User: How does this nanobody sit on its target, a HigA family antidote protein from Novispirillum itersonii?

Starting nanobody: QVQLQESGGGLVQAGGSLRLSCVASGRTDGVNNIVWFRQAPGKERKFVAAILRRRIVFAESVKGRFTISRDNAKNTVHLQMNSLKPEDTAVYYCHSLDPKEFEHYWGKGTQVTVSS

Target: MTDAIDLPPPAPEHPGTVLRMEYLDPMGLSGNALAMALRVPPPRISELLRGRRGVTADTALRLGRYFGTGPELWMALQAAYDLHQVAPAVKAGITAEVPSAFGDDKATRKAHAKAIRRRLAAFTDAL

The two are predicted to dock like this:
């Protein structure tokens, strides 16, 4: 087994950890300086960096404009983190107690979800 | 300064695949983050995927269909696009932020056209 090739991809970390490690630290930018640049109270950024506060749409828009990443990057990081944080036992319990509207028809589930995603994409493009 | 250049775009039928490349040249010693965007005619650029120093992130619309990887020896990031849909038609751009100079760098873009 070639260890370097077989390593799993990193688990999603809190968006605040990504912000600190991938942007602030390499740039030498403090949390207070970022809060001033984003025009937000310093606790919003400090709690985000500590993993005690999630990224809201408002924060995502400000980060996306400042770093040129768009807000969608930050919202995606938050969504991935939230879903990953749900314990496997909790996910299994939900699967056991919540029926599928389409049963085992994977094709119908995929088609329905695809249609909704297409409509959502068209709506967001119109905005 | 850093220069970014995209390649690998083209015309493909729905369900097909393309592999885009973003090659960084010039002063690349601080280029750790590459973010892919796409822009359909008359619309704003939209996030597609990012390869950060420690994380890979995808837009929801492309999860499961696109993958991203880095070849540090060639200063190249690859975006593998599978199961392409007409909705994926756009000019694809790569972007990087130089943390020392706080400078945003954009490639010139590569056209991806997915026919039905």
């Amino acid at each position: 087994m070639t260890d370097a090739i077989d390593l799993p991809p990193p688990a999603p970390e809190h968006p605040g950890t990504v912000l600190r490690m991938e942007y602030l630290d390499p740039m030498g930018l403090s949390g207070n300086a970022l809060a001033m640049a984003l025009r937000v109270p310093p606790p919003r950024i400090s709690e985000l960096l500590r993993g005690r506060r999630g990224v809201t749409a408002d924060t995502a828009l400000r980060l996306g404009r400042y770093f040129g990443t768009g807000p969608e990057l930050w919202m995606a990081l938050q969504a991935a983190y939230d879903l990953h944080q749900v314990a496997p036992a909790v996910k299994a319990g939900i699967t056991a107690e919540v029926p599928s509207a389409f049963g085992d028809d994977k094709a119908t589930r995929k088609a329905h979800a695809k249609a909704i995603r297409r409509r959502l994409a068209a709506f967001t493009d119109a905005l | 300064q850093v220069q970014l250049q995209e390649s690998g775009g083209g015309l493909v039928q729905a369900g097909g695949s393309l592999r885009l490349s973003c090659v960084a040249s010039g002063r690349t010693d601080g280029v750790n983050n590459i973010v892919w965007f796409r822009q359909a005619p008359g619309k704003e650029r939209k996030f597609v995927a990012a390869i950060l120093r420690r994380r890979i992130v995808f837009a929801e619309s492309v999860k499961g269909r696109f993958t991203i990887s880095r070849d540090n020896a060639k200063n190249t990031v690859h975006l593998q696009m599978n199961s392409l849909k007409p909705e994926d038609t756009a000019v694809y751009y790569c972007h990087s932020l130089d943390p020392k100079e706080f400078e945003h760098y954009w490639g010139k873009g590569t056209q991806v056209t997915v026919s039905s």

Reply: All structures and binding outcomes here are computed, not measured. Numbering runs sequentially along each chain, without an antibody scheme. The binder's CDR2 loop gathers around target Glu22, CDR3 covers a hydrophobic patch including target Tyr23, Pro26, Met27 and Phe67, and framework phenylalanines rest on target Thr69, Glu72 and Leu73.

User: The first trial changes binder Arg55 to Pro. The arginine forms a salt bridge with target Glu13 and a hydrogen bond to target Ala11's backbone. Would this compromise the hold?

Reply: Unlikely; the predicted hold tightens, and Pro55 is carried forward. Proline rests on target Val18 and may stiffen the loop. Binder His95 gains a hydrogen bond to target Gly68's backbone, while binder Asn33 loses its bond to target Glu22's backbone.

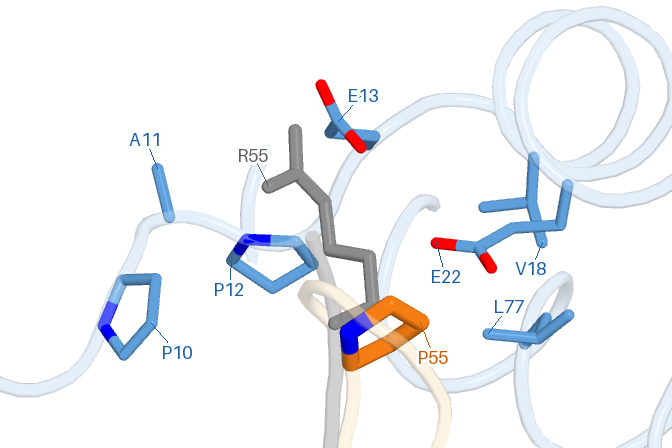
Arg55 to Pro, old side chain gray and new orange, with target residues including Ala11, Glu13 and Val18 in blue. Throughout, dashed lines are the polar contacts of just the one model drawn; only those that persist from model to model count as bonds in the text.

User: Next come Leu52 to His, Arg54 to His and Pro99 to Tyr. Leu52 touches target Glu22, Arg54 bonds with target Glu13 and Glu22, and Pro99 meets target Pro26 and Met27. Does this variant retain less affinity than the best design so far?

Reply: Yes, far less is predicted. No reliable pose emerges, and no single replacement can be blamed.

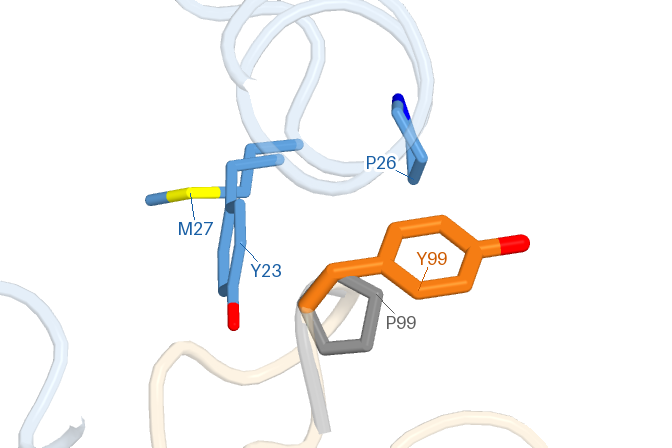
Pro99 to Tyr, overlaid on the earlier pose, near target Tyr23, Pro26 and Met27.

User: Take Arg53 to Thr, Arg54 to Met and His95 to Trp. The arginines pair with target Glu22 and Glu13 respectively, and His95 bonds to target Gly68. If built, would this beat the best design so far?

Reply: Probably not; it is expected to fall far short. Its placement is uncertain, though removing positive charges beside glutamates may contribute.

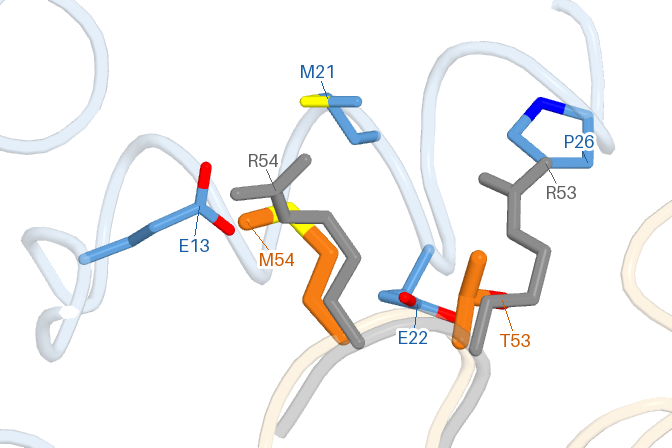
Arg53 to Thr and Arg54 to Met, overlaid on the earlier pose, near target Glu13, Met21 and Glu22.

User: Suppose we change Asn33 to His, where asparagine only grazes target Tyr23. What happens to binding?

Reply: It is predicted to weaken sharply, with no dependable pose. The larger ring may be hard to accommodate there.

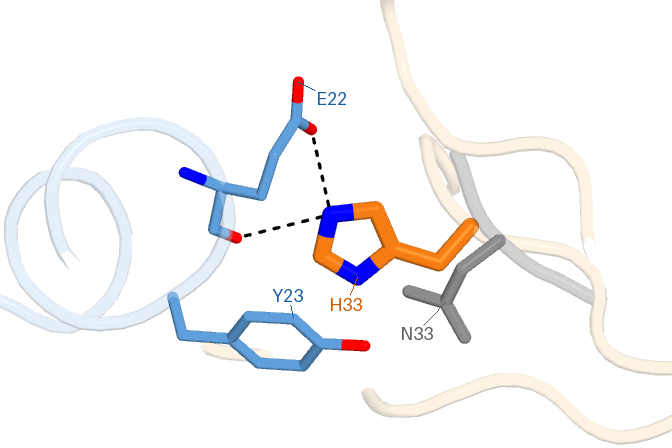
Asn33 to His beside target Glu22 and Tyr23.

User: His95 lies against target Gly68 and bonds to its backbone. With His95 to Leu, is the complex more or less stable?

Reply: Much less stable, as modelled, and the binder cannot be placed reliably. Leucine's side chain cannot make that hydrogen bond, a plausible cause.

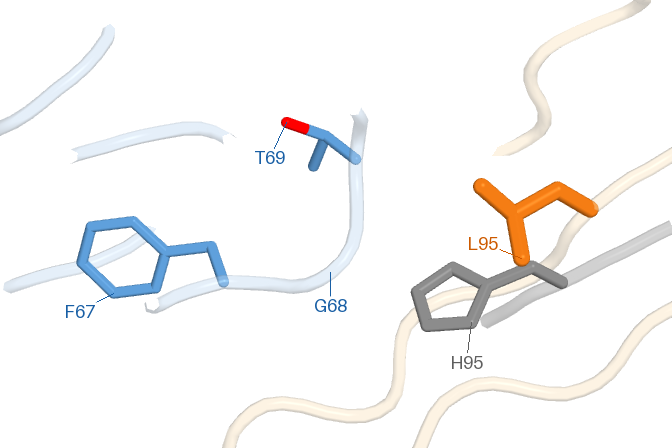
His95 to Leu beside target Phe67, Gly68 and Thr69.

User: Leu97 rests on target Tyr23. Would Leu97 to Trp compromise the hold?

Reply: Yes, severely, according to the prediction. The new contacts are uncertain, but tryptophan may be too bulky for this part of the hydrophobic patch.

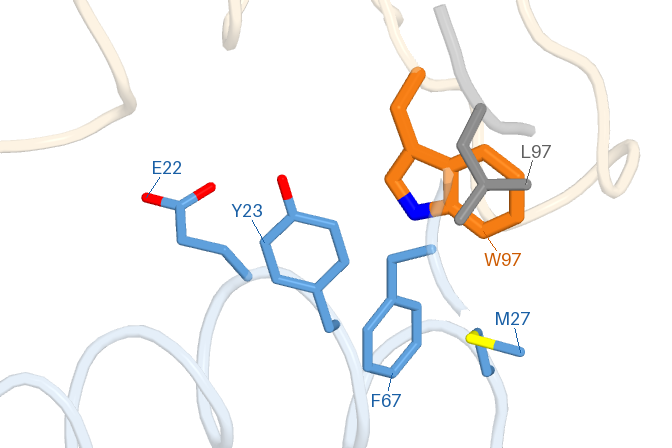
Leu97 to Trp among target Tyr23, Met27 and Phe67.

User: Ala50 just brushes target Leu73. Does the Ala50 to Val variant retain less affinity than the best design so far?

Reply: Yes, its computed affinity is far lower. Valine presses against Leu73, but binder Arg53 loses its salt bridge to target Glu22 and its bond to target Met21's backbone. The added bulk may displace CDR2.

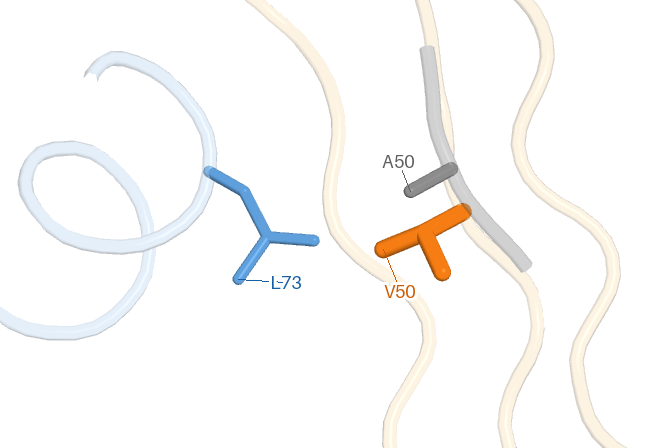
Ala50 to Val beside target Leu73.

User: Val31 has no lasting contact with the target. Would a Val31 to Ile variant outbind the best design so far?

Reply: Most likely, yes; predicted binding improves, so Ile31 joins Pro55. Isoleucine makes no lasting contact either, so the contacts don't explain the gain.

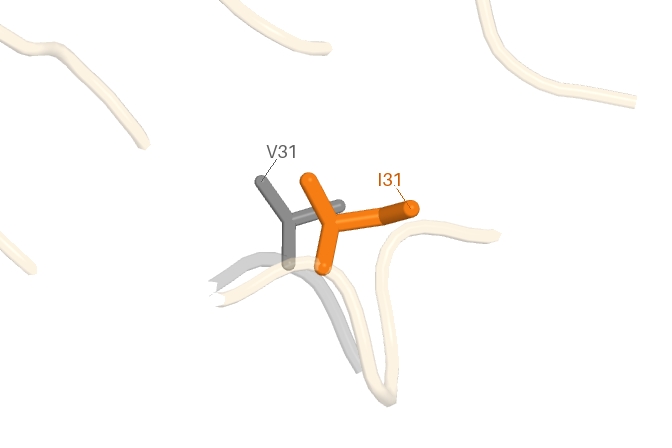
Val31 to Ile, with no target residue close enough to draw.

User: Suppose Asn33 to His is introduced with Ile31 present. The asparagine still only skims target Tyr23. What happens to binding?

Reply: It is expected to weaken greatly. Histidine hydrogen-bonds to target Glu22, and binder Val57 and His104 gain contacts, but binder His95 loses target Gly68 and binder Leu97 loses target Phe67. Fitting the ring may come at the expense of CDR3's seating.

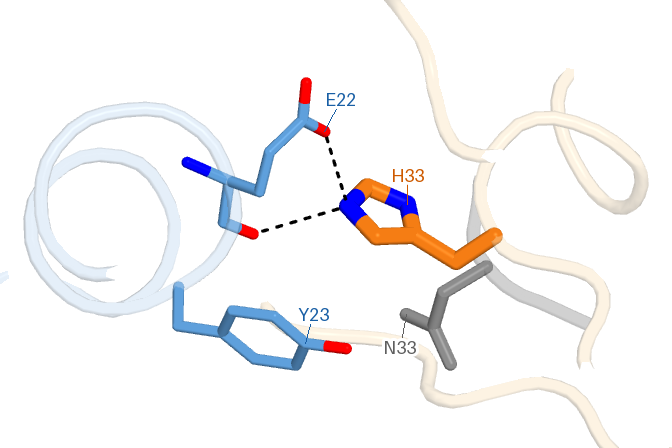
Asn33 to His near target Glu22 and Tyr23.

User: Now Val35 to Tyr, Arg54 to Tyr and Pro55 to Thr. Val35 touches target Thr69, Arg54 engages target Glu13, Met21 and Glu22, and Pro55 meets target Val18 and Glu22. Is the complex more or less stable?

Reply: Far less stable in the prediction, without a trustworthy pose. Crowding or lost charge could contribute, but the effects cannot be separated.

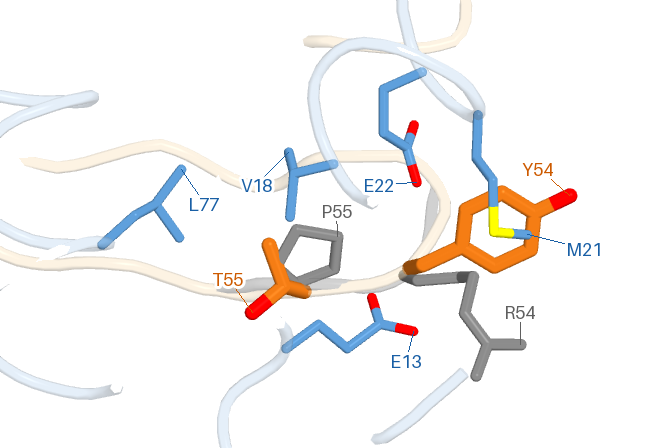
Arg54 to Tyr and Pro55 to Thr, overlaid on the earlier pose, near target Glu13, Val18 and Glu22.

User: Would Pro55 to Tyr alone, replacing the ring that lies on target Val18 and Glu22, loosen the hold?

Reply: Yes, the modelled hold weakens. Tyrosine keeps those contacts, reaches target Pro10 and hydrogen-bonds to target Glu13, while binder Arg54 loses its salt bridge to that glutamate. The exchange may be unfavorable in this design.

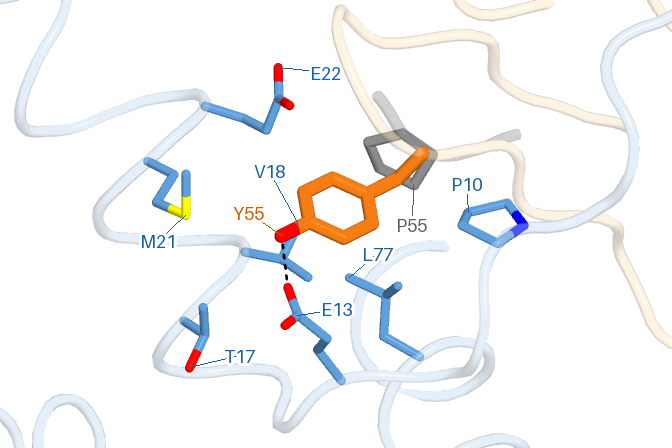
Pro55 to Tyr among target Pro10, Glu13, Val18 and Glu22.

User: Consider Leu52 to Thr, Pro55 to Phe and Pro99 to Leu. Leu52 and Pro55 share target Glu22, Pro55 also touches target Val18, and Pro99 covers target Pro26 and Met27. Is less affinity retained?

Reply: Yes, much less is predicted. With no credible pose, contacts offer no explanation, though losing both prolines might loosen the loops.

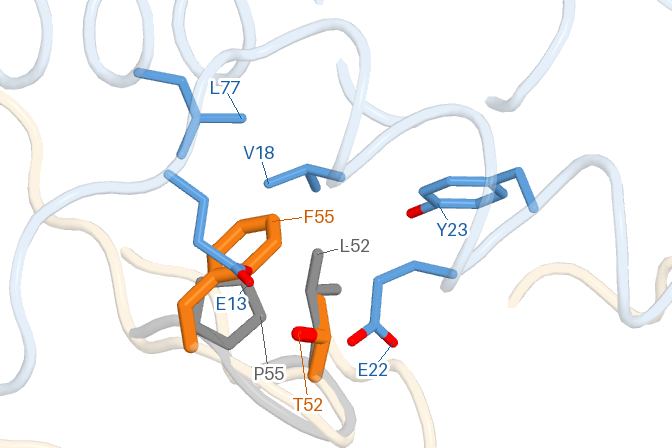
Pro55 to Phe and Leu52 to Thr, overlaid on the earlier pose, near target Val18, Glu22 and Tyr23.

User: What about Leu52 to Ala, Arg53 to Leu and Phe102 to Pro? Leu52 touches target Glu22, Arg53 bonds with target Met21 and Glu22, and Phe102 lies on target Met27 and Tyr66. Would that beat the best design so far?

Reply: Probably not; computed binding falls far short, and the pose is unresolved. Losing both charge pairing and hydrophobic surface may be responsible.

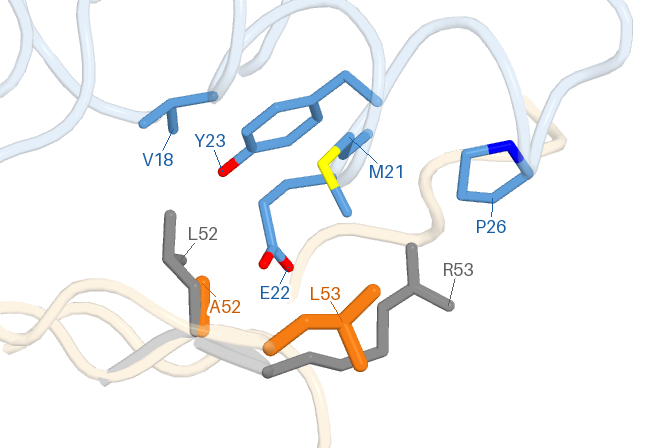
Arg53 to Leu and Leu52 to Ala, overlaid on the earlier pose, near target Met21, Glu22 and Tyr23.

User: Suppose Asn32 to Leu, Pro55 to Tyr and Pro99 to Met go in together. Asn32 has no persistent contact, Pro55 touches target Val18 and Glu22, and Pro99 touches target Pro26 and Met27. What happens to binding?

Reply: It is predicted to improve, and all three are kept. The pose shifts: Leu32 reaches target Pro26, Met99 adds target Tyr23, and Tyr55 bonds to target Glu13, which again loses its salt bridge with binder Arg54. Binder Asn33 regains target Glu22's backbone, and binder Leu97 adds target Met27. Broader hydrophobic coverage may explain the gain. Since Tyr55 alone fares worse, its companions apparently matter, but neither is tested separately.

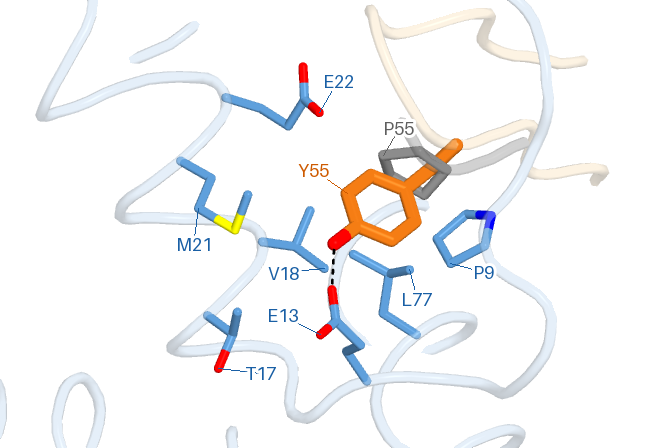
Pro55 to Tyr near target Glu13, Val18 and Glu22.

User: Take Asn33 to Leu, Arg54 to Met and Tyr55 to Asp. All three old residues contact target Glu22; Asn33 also meets target Tyr23, Arg54 target Met21, and Tyr55 target Glu13 and Val18. Is the complex more or less stable?

Reply: It is expected to be far less stable, with no convincing placement. Aspartate may repel the nearby glutamates, and leucine lacks asparagine's hydrogen-bonding group, but no cause is isolated.

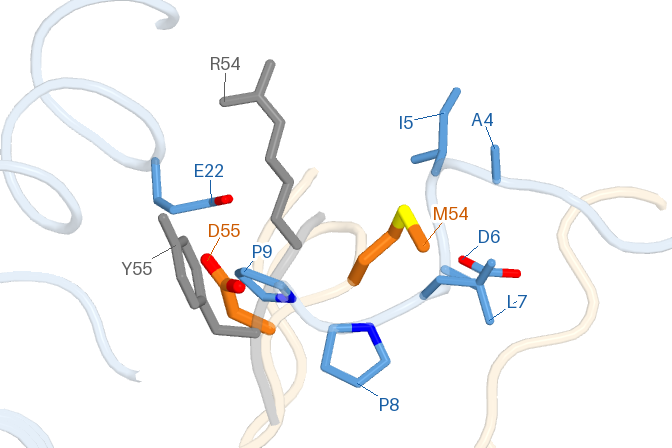
Tyr55 to Asp and Arg54 to Met, overlaid on the earlier pose, with target residues including Asp6, Pro8, Pro9 and Glu22.

User: Which design is best overall, and what does this target want?

Reply: The best combines Val31 to Ile, Asn32 to Leu, Arg55 to Tyr and Pro99 to Met. Its interface is confidently modelled, and its predicted binding far exceeds the start's.

Final nanobody: QVQLQESGGGLVQAGGSLRLSCVASGRTDGILNIVWFRQAPGKERKFVAAILRRYIVFAESVKGRFTISRDNAKNTVHLQMNSLKPEDTAVYYCHSLDMKEFEHYWGKGTQVTVSS

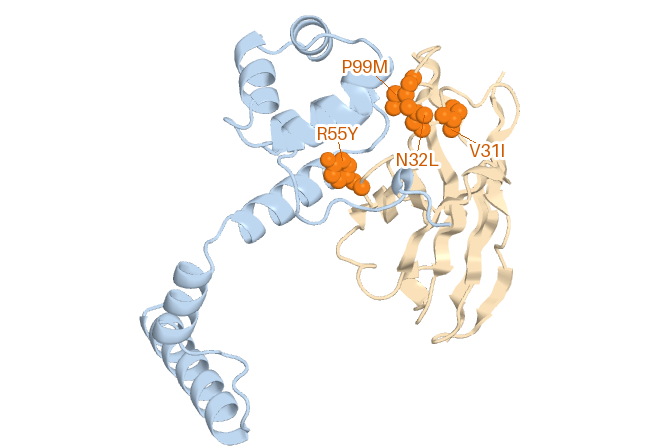
The final complex, target pale blue and binder pale orange, with side chains that differ from the start as orange spheres.

The predictions favor polar partners around target Glu22: binder Arg53 for a salt bridge, with Asn33 and Arg54's backbone for hydrogen bonds. They also favor binder His95 bonding to target Gly68's backbone. The target's Tyr23, Pro26, Met27 and Phe67 patch suits nonpolar binder residues such as Leu32, Leu97, Met99 and Phe102, while binder Val35, Phe37, Phe47 and Val57 cover target Thr69, Leu73 and Leu77.

Within the binder, Ile31 is favored without touching the target, and position 55 suits proline, or tyrosine when accompanied by Leu32 and Met99. The predictions discourage extra bulk at 50 and 97, histidine at 33, leucine at 95 and, less certainly because those replacements come in groups, removing the arginines at 53 and 54.